Designing a minibinder for a bacterial tail assembly chaperone

The target is a bacterial tail assembly chaperone, or possibly one domain of it: MTGPVYLTIGGKERKLRYDINAAADMEELMGGKSLLYVLSNPMAAGFSAIRILLWGGLKQAEKGLTLQRVGLMMQEYMESGGSVESLAAKIGDAVRKSKIMGEETTEETVESGDLGNGQ

The binder starts as: SSSSSSSSISSLVHSLLLQFTLVAEILSASGKYRIFKKSVRFIVKRSGGDDDRVYYEVRQMLERLRKLGLISKEEMERYEEDLEEIVEENRR

Every structure and binding effect described here is a computed prediction, and none has been measured.

Is L12F+L22F+K38R+L68Q a favourable change to the binder? The starting design has no reliable placement on the target, so the old residues have no known partners.

Prediction: No, unfavourable. With aromatic rings in place of two first-helix leucines, the variant is still not docked convincingly, and no contacts explain the decline.

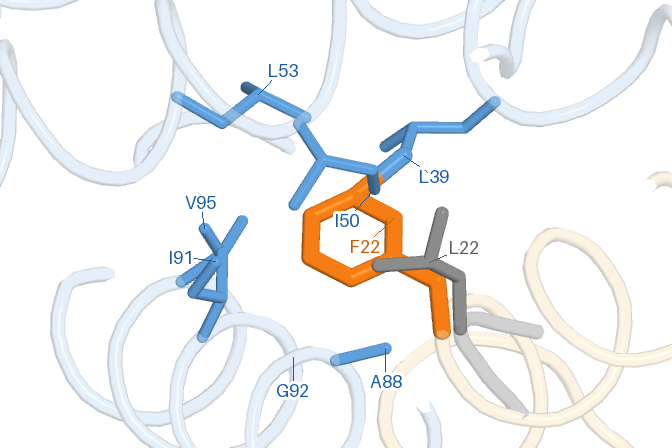
L22F near target L39, I50, L53 and I91, with the old side chain gray, the new one orange and target residues blue. In every panel, a dashed line is a polar contact in that particular model; the text counts only contacts that most of the models share.

Does L12W+L22W+G31H increase binding, decrease it or leave it unchanged? These swaps add bulk to the same undocked starting design.

Prediction: Decreased. The placement stays uncertain, so the loss cannot be traced to any one ring.

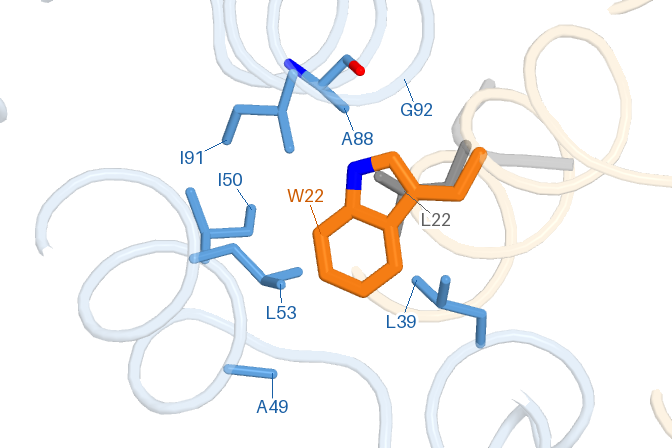
L22W near target L39, I50, L53 and I91.

Suppose someone swaps in Q19S+S30M, shortening a polar side chain in the first helix and adding a greasy one to the second. Is that an upgrade?

Prediction: No, a downgrade. Again there is no dependable interface from which to read a cause.

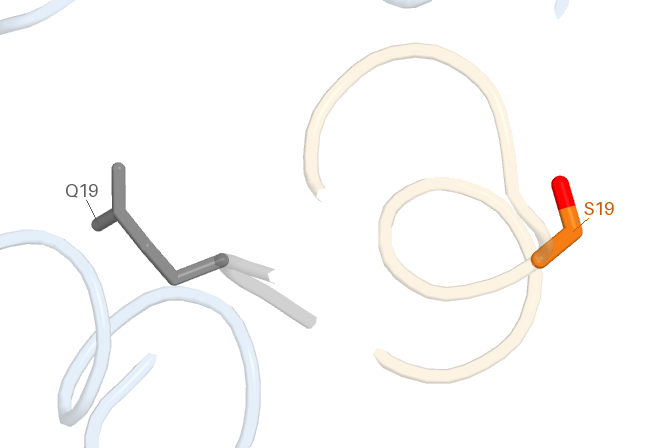
Q19S, with the old binder laid onto the new pose and no target residue close enough to draw.

Were the binder to carry L16E+L27V+S39D, gaining two acidic groups and a shorter loop side chain, how would it fare?

Prediction: Likely worse than the starting design. Its position on the target remains unresolved, as does the reason.

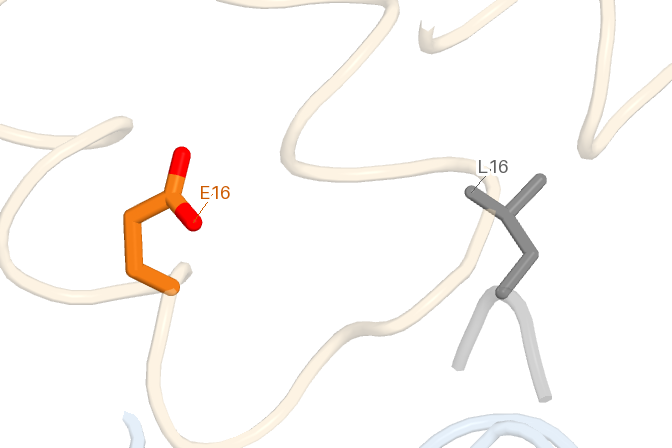
L16E, with the old binder overlaid on the new pose and no target residue near enough to show.

Could L12S+E25M+R64Y, which removes a leucine and two charges, cost the binder some grip?

Prediction: Yes, the grip loosens. This variant also fails to settle, and the starting design stays in front.

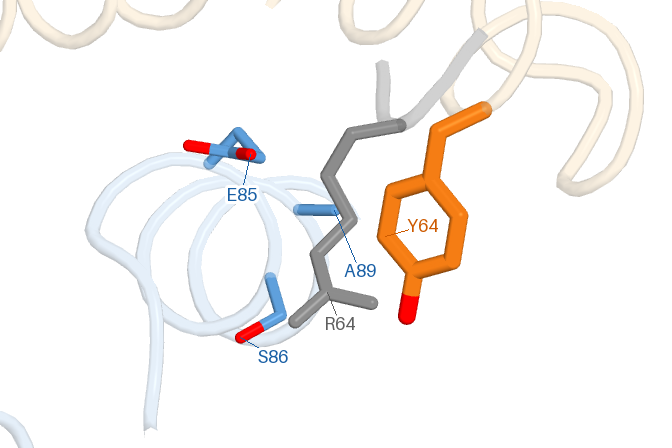
R64Y near target E85, S86 and A89, with the old binder superimposed on the new pose.

Would S28P+R34K+I35L+L68Q make the binder better? None of these four residues has an established partner.

Prediction: Probably, yes, and all four swaps are kept. The binder now finds a definite position, with its L35 resting on target N41 and P42 and its P28 grazing target T105. Binder K34 and Q68 make no lasting contact. Proline may stiffen the loop, and leucine suits a helix better than isoleucine, but the credit belongs to the group.

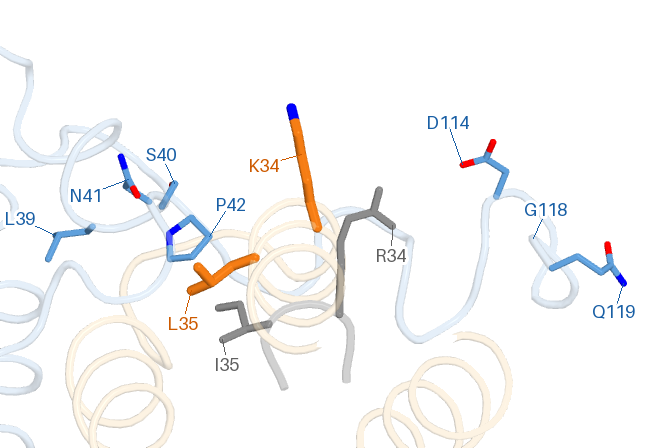
I35L and R34K near target L39, S40, N41 and P42.

Is L22I+G31R favourable for binding? In the best design so far, binder L22 sits against target I50, L53, A88 and I91, while G31 has no regular partner.

Prediction: Yes, strongly favourable, and both swaps carry forward. Binder R31 lies against target L36 and hydrogen-bonds to target S40, and binder K38 gains a hydrogen bond to target N41. I22 keeps only target A88. The gain may come from anchoring the second helix, though the two swaps are not tested apart.

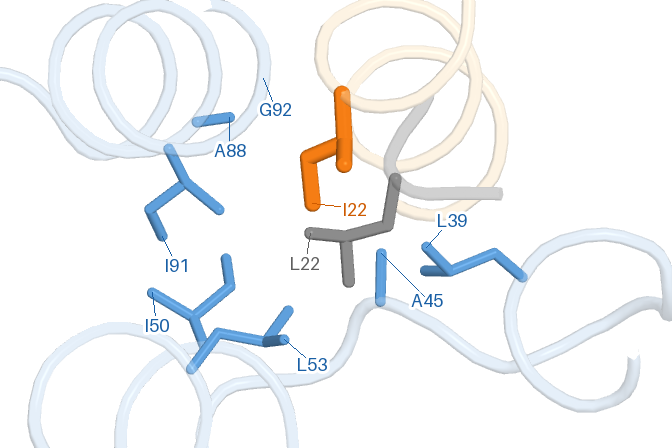
L22I near target I50, L53, A88 and I91.

How should the effect of S15K+E25L+R31Q be classified? Binder S15 skims target A45 and G46, E25 forms a salt bridge with target R96, and R31 holds target L36 and S40.

Prediction: Binding is decreased. K15 reaches target M43, but L25 can only lean on target R96, and Q31 hardly meets its old partners. Binder K38 also loses its hydrogen bond. Giving up these polar links probably outweighs the new packing.

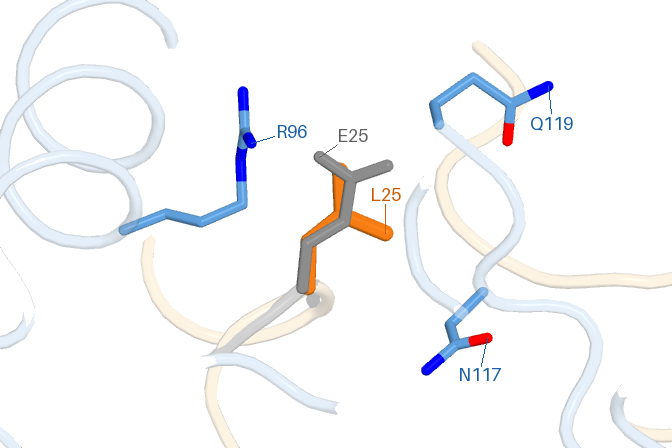
E25L near target R96, N117 and Q119, with the old binder laid onto the new pose.

Suppose the binder takes L17I+Q19N+E25K+R31M. Is that an upgrade? Its L17 brushes target E85, and its Q19 hydrogen-bonds to the backbone of target L39, N41 and M43. E25 and R31 hold their partners as before.

Prediction: No, a downgrade. The binder shifts, and I17 loses contact. The shorter N19 keeps only the backbone bond to target N41, K25 pairs with target D93, and M31 moves to target E107 and V110. Glutamine's extra reach may matter, though any of the swaps could contribute.

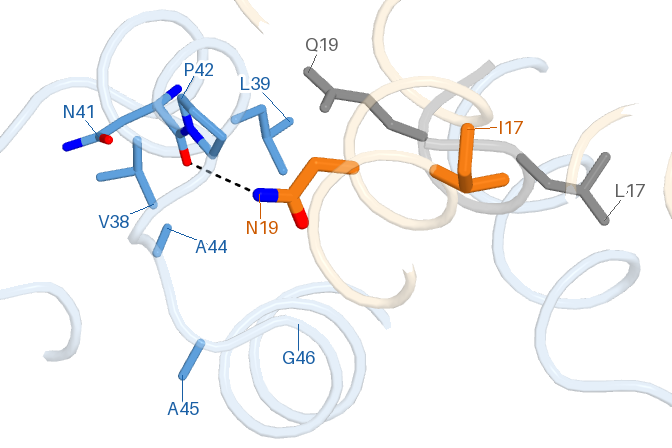
Q19N and L17I, with target L39, N41, P42 and A45.

How would L27M+S30K+R78K fare against the best design so far? Binder L27 rests on target S40, while S30 and R78 have no steady partners.

Prediction: Likely worse. M27 spreads over target L36, L39 and S40, and neither lysine engages. However, binder L35 leaves target P42 and binder K38 loses its bond to target N41, suggesting that wider loop contact comes at the second helix's expense.

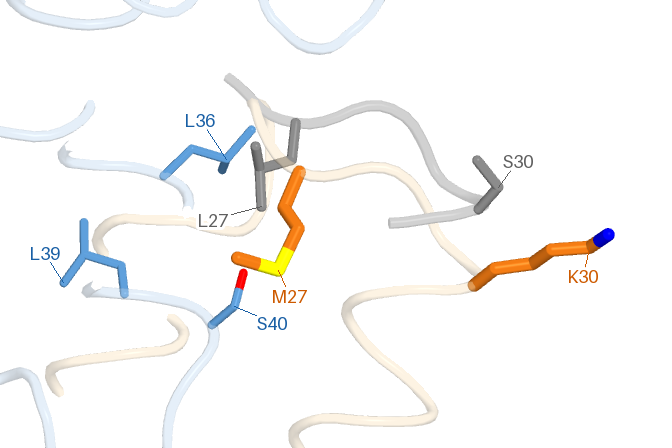
L27M and S30K, with target L36, L39 and S40.

Could S15W+S30K weaken the grip? Binder S15 only skims target A45 and G46, and S30 makes no lasting contact.

Prediction: Yes, the grip loosens a great deal. W15 meets target F47 and I50 and K30 stays free, while binder R31 loses target L36 and binder K38 its hydrogen bond. The large ring may be hard to fit in this setting, or the lysine may be responsible.

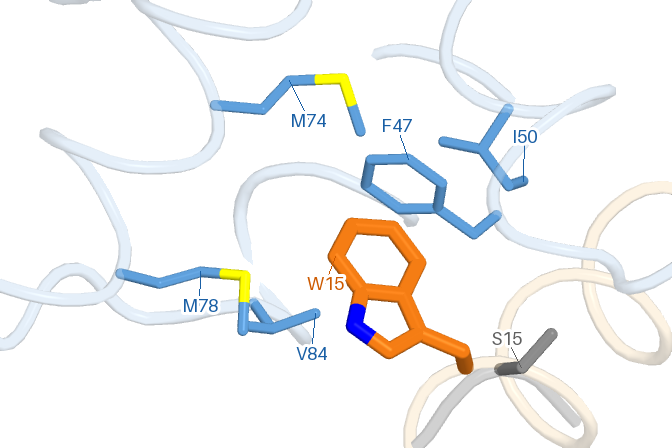
S15W near target F47, I50 and V84, with the old binder overlaid on the new pose.

Would T21I+S39H improve the binder? Its T21 sits against target A88 and A89, and its S39 lightly touches target P42.

Prediction: Probably not; it looks far worse. I21 adds target E85 and H39 presses on target P42, but the binder moves, pulling its L35 off target N41 and P42 and its R31 off target L36. These spots may have little room for larger side chains.

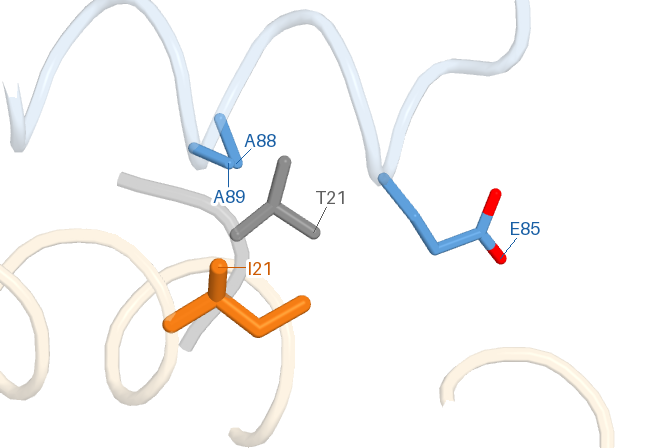
T21I near target E85, A88 and A89, with the old binder superimposed on the new pose.

Is S15W+L18V+E63R a favourable change? Binder S15 grazes target A45 and G46, L18 lies on target V84 and E85, and E63 has no regular partner.

Prediction: Yes, favourable, and all three swaps are kept. W15 covers target A45, G46, F47 and V84, while V18 nestles against target A45, I50 and V84. R63 stays unengaged, and binder K38 gives up its hydrogen bond. Tryptophan fared badly alongside L18 and K30, so the smaller valine, one helical turn away, may make room for it. The absence of K30 or the new charge at 63 could also matter.

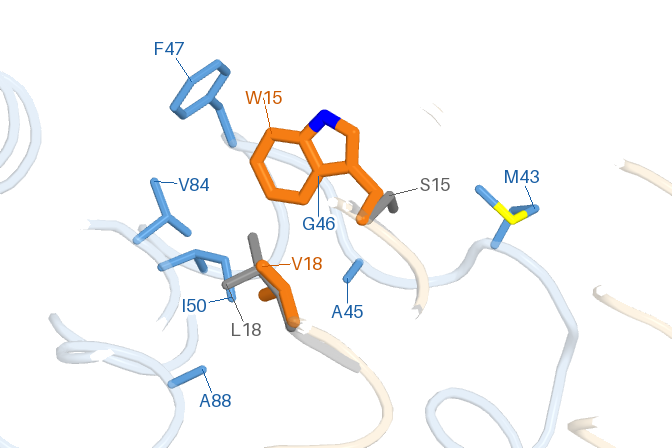
L18V and S15W among target A45, G46, F47, I50 and V84, with the old binder laid onto the new pose.

Is binding increased, decreased or unchanged by E25L+A29P? Binder E25 lies against target R96 and forms a salt bridge with it, while A29 has no steady contact.

Prediction: Sharply decreased. L25 settles on target A89 and G92, with a backbone hydrogen bond to target R96 in place of the charge pair. P29 finds no partner. The binder shifts, and its L12, W15 and L17 all lose contacts. The missing salt bridge and a proline in the second helix are both plausible causes.

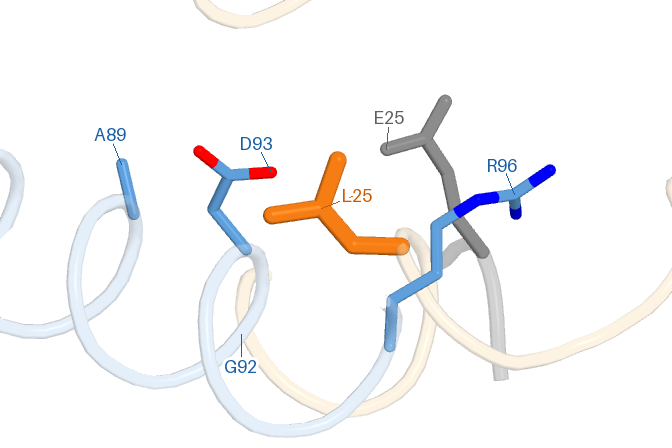
E25L near target A89, G92, D93 and R96.

Suppose L12I+R31Q goes in. Is that an upgrade? Binder L12 rests on target M43, and R31 now only brushes target S40.

Prediction: No, a downgrade. I12 and Q31 touch the same partners, so the contacts leave the loss unexplained.

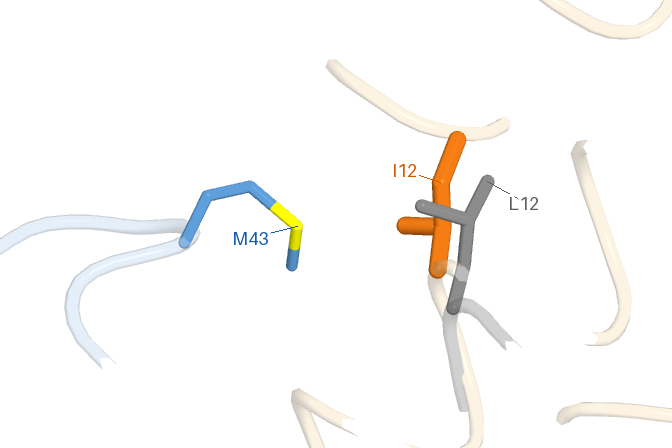
L12I beside target M43.

Were the binder to carry W15S+V18L+P28S+R63E, restoring four starting residues, how would it do? Its W15 and V18 share the patch around target A45, F47, I50 and V84. P28 grazes target T105, and R63 is free.

Prediction: Likely far worse than the best design so far. S15 scarcely reaches target G46 and F47, L18 lies on target I50, V84 and A88, and S28 brushes target E104. Binder Q19 also loses its hold on target A44. Losing the ring's broad cover probably hurts, and a looser loop may add to it.

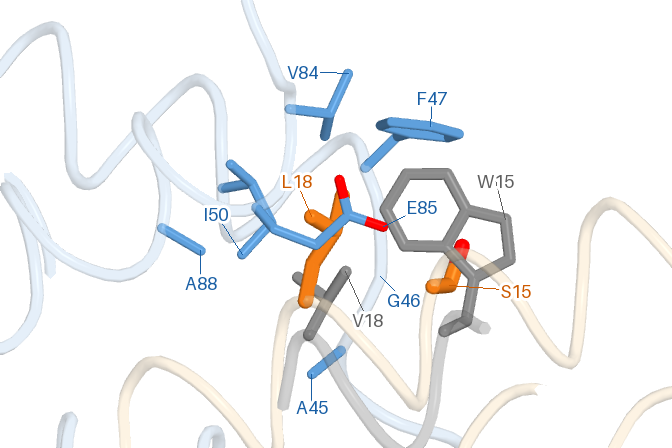
V18L and W15S near target A45, G46, F47, I50 and V84.

Could V13A+W15L cost some grip? Binder V13 has no lasting contact, while W15 spans target A45, G46, F47 and V84.

Prediction: Yes, the grip loosens. A13 stays free, L15 reaches only target M43 and A45, and binder V18 loses target I50. Leucine seems too small to replace the ring beside V18, though an effect of V13A cannot be excluded.

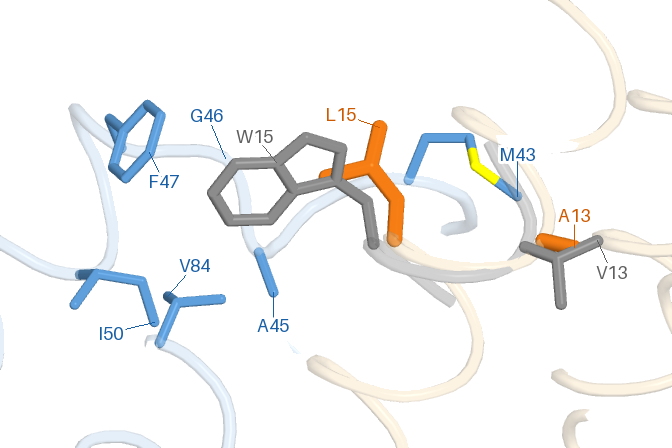
W15L and V13A, with target M43, A45, G46 and F47.

Would L12Y+L35Y make a better binder? Its L12 lies on target M43, and its L35 on target N41 and P42.

Prediction: Probably not; it looks much worse. Y35 adds target S40, but Y12 hardly touches target M43. Binder W15 and V18 both lose target A45, and binder Q19 no longer rests on target A44. The bulkier rings may pry the first helix from this target loop.

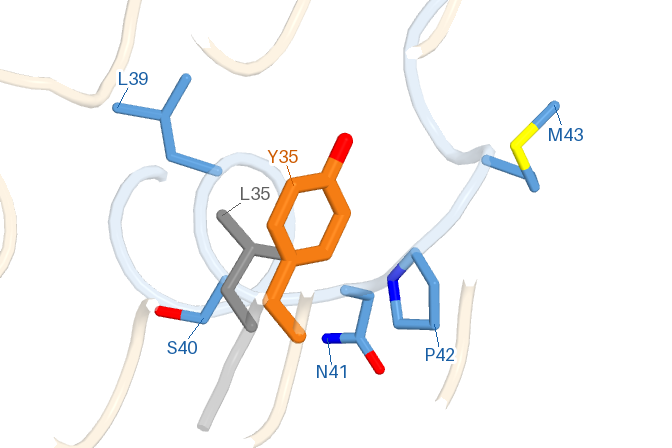
L35Y near target S40, N41, P42 and M43.

The best design overall carries S15W+L18V+L22I+S28P+G31R+R34K+I35L+E63R+L68Q. It is predicted to bind far better than the start, with a confidently modelled interface.

Its sequence is: SSSSSSSSISSLVHWLLVQFTIVAEILPASRKYKLFKKSVRFIVKRSGGDDDRVYYEVRQMLRRLRKQGLISKEEMERYEEDLEEIVEENRR

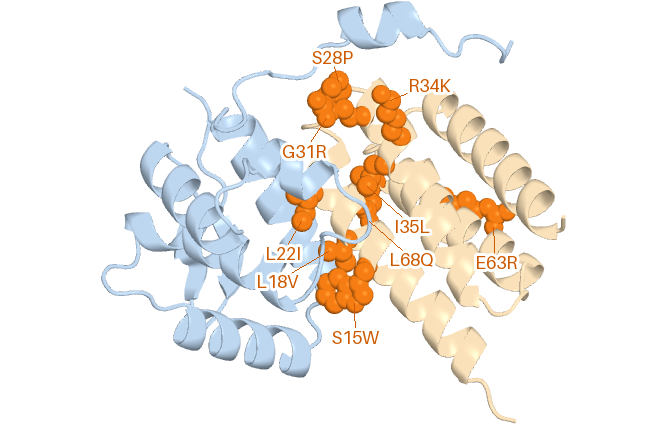
The final complex, with the target pale blue, the binder pale orange and side chains that differ from the start as orange spheres.

What does this target want from a binder? The predictions favor a first helix that fits closely between the target's N41 to G46 loop and its V84 to A89 stretch of helix. That means a large aromatic at binder 15 paired with a small hydrophobic residue at 18, glutamine at 19 to hydrogen-bond with the target backbone, and compact T21 and I22 against target A88. Binder E25 supplies an acid for target R96, and binder R64 a base for target E85.

Around this core, the models favor leucines at binder 12 and 35, on target M43 and P42 respectively, supported by binder K38 and F42. Binder V23, I26 and L27 add nonpolar contact with target L39, V95 and L36. P28 and R31 appear worth keeping, although they touch little in the final model.

The predictions disfavor rings at binder 12 and 35, extra bulk at 21 and 39, a shorter side chain at 19, loss of the acid at 25, proline at 29 and lysine at 30. Each was tried only alongside other swaps, so these are cautions about combinations. Added contact at one position often comes with losses elsewhere, so a swap is best judged by what it does to the whole interface.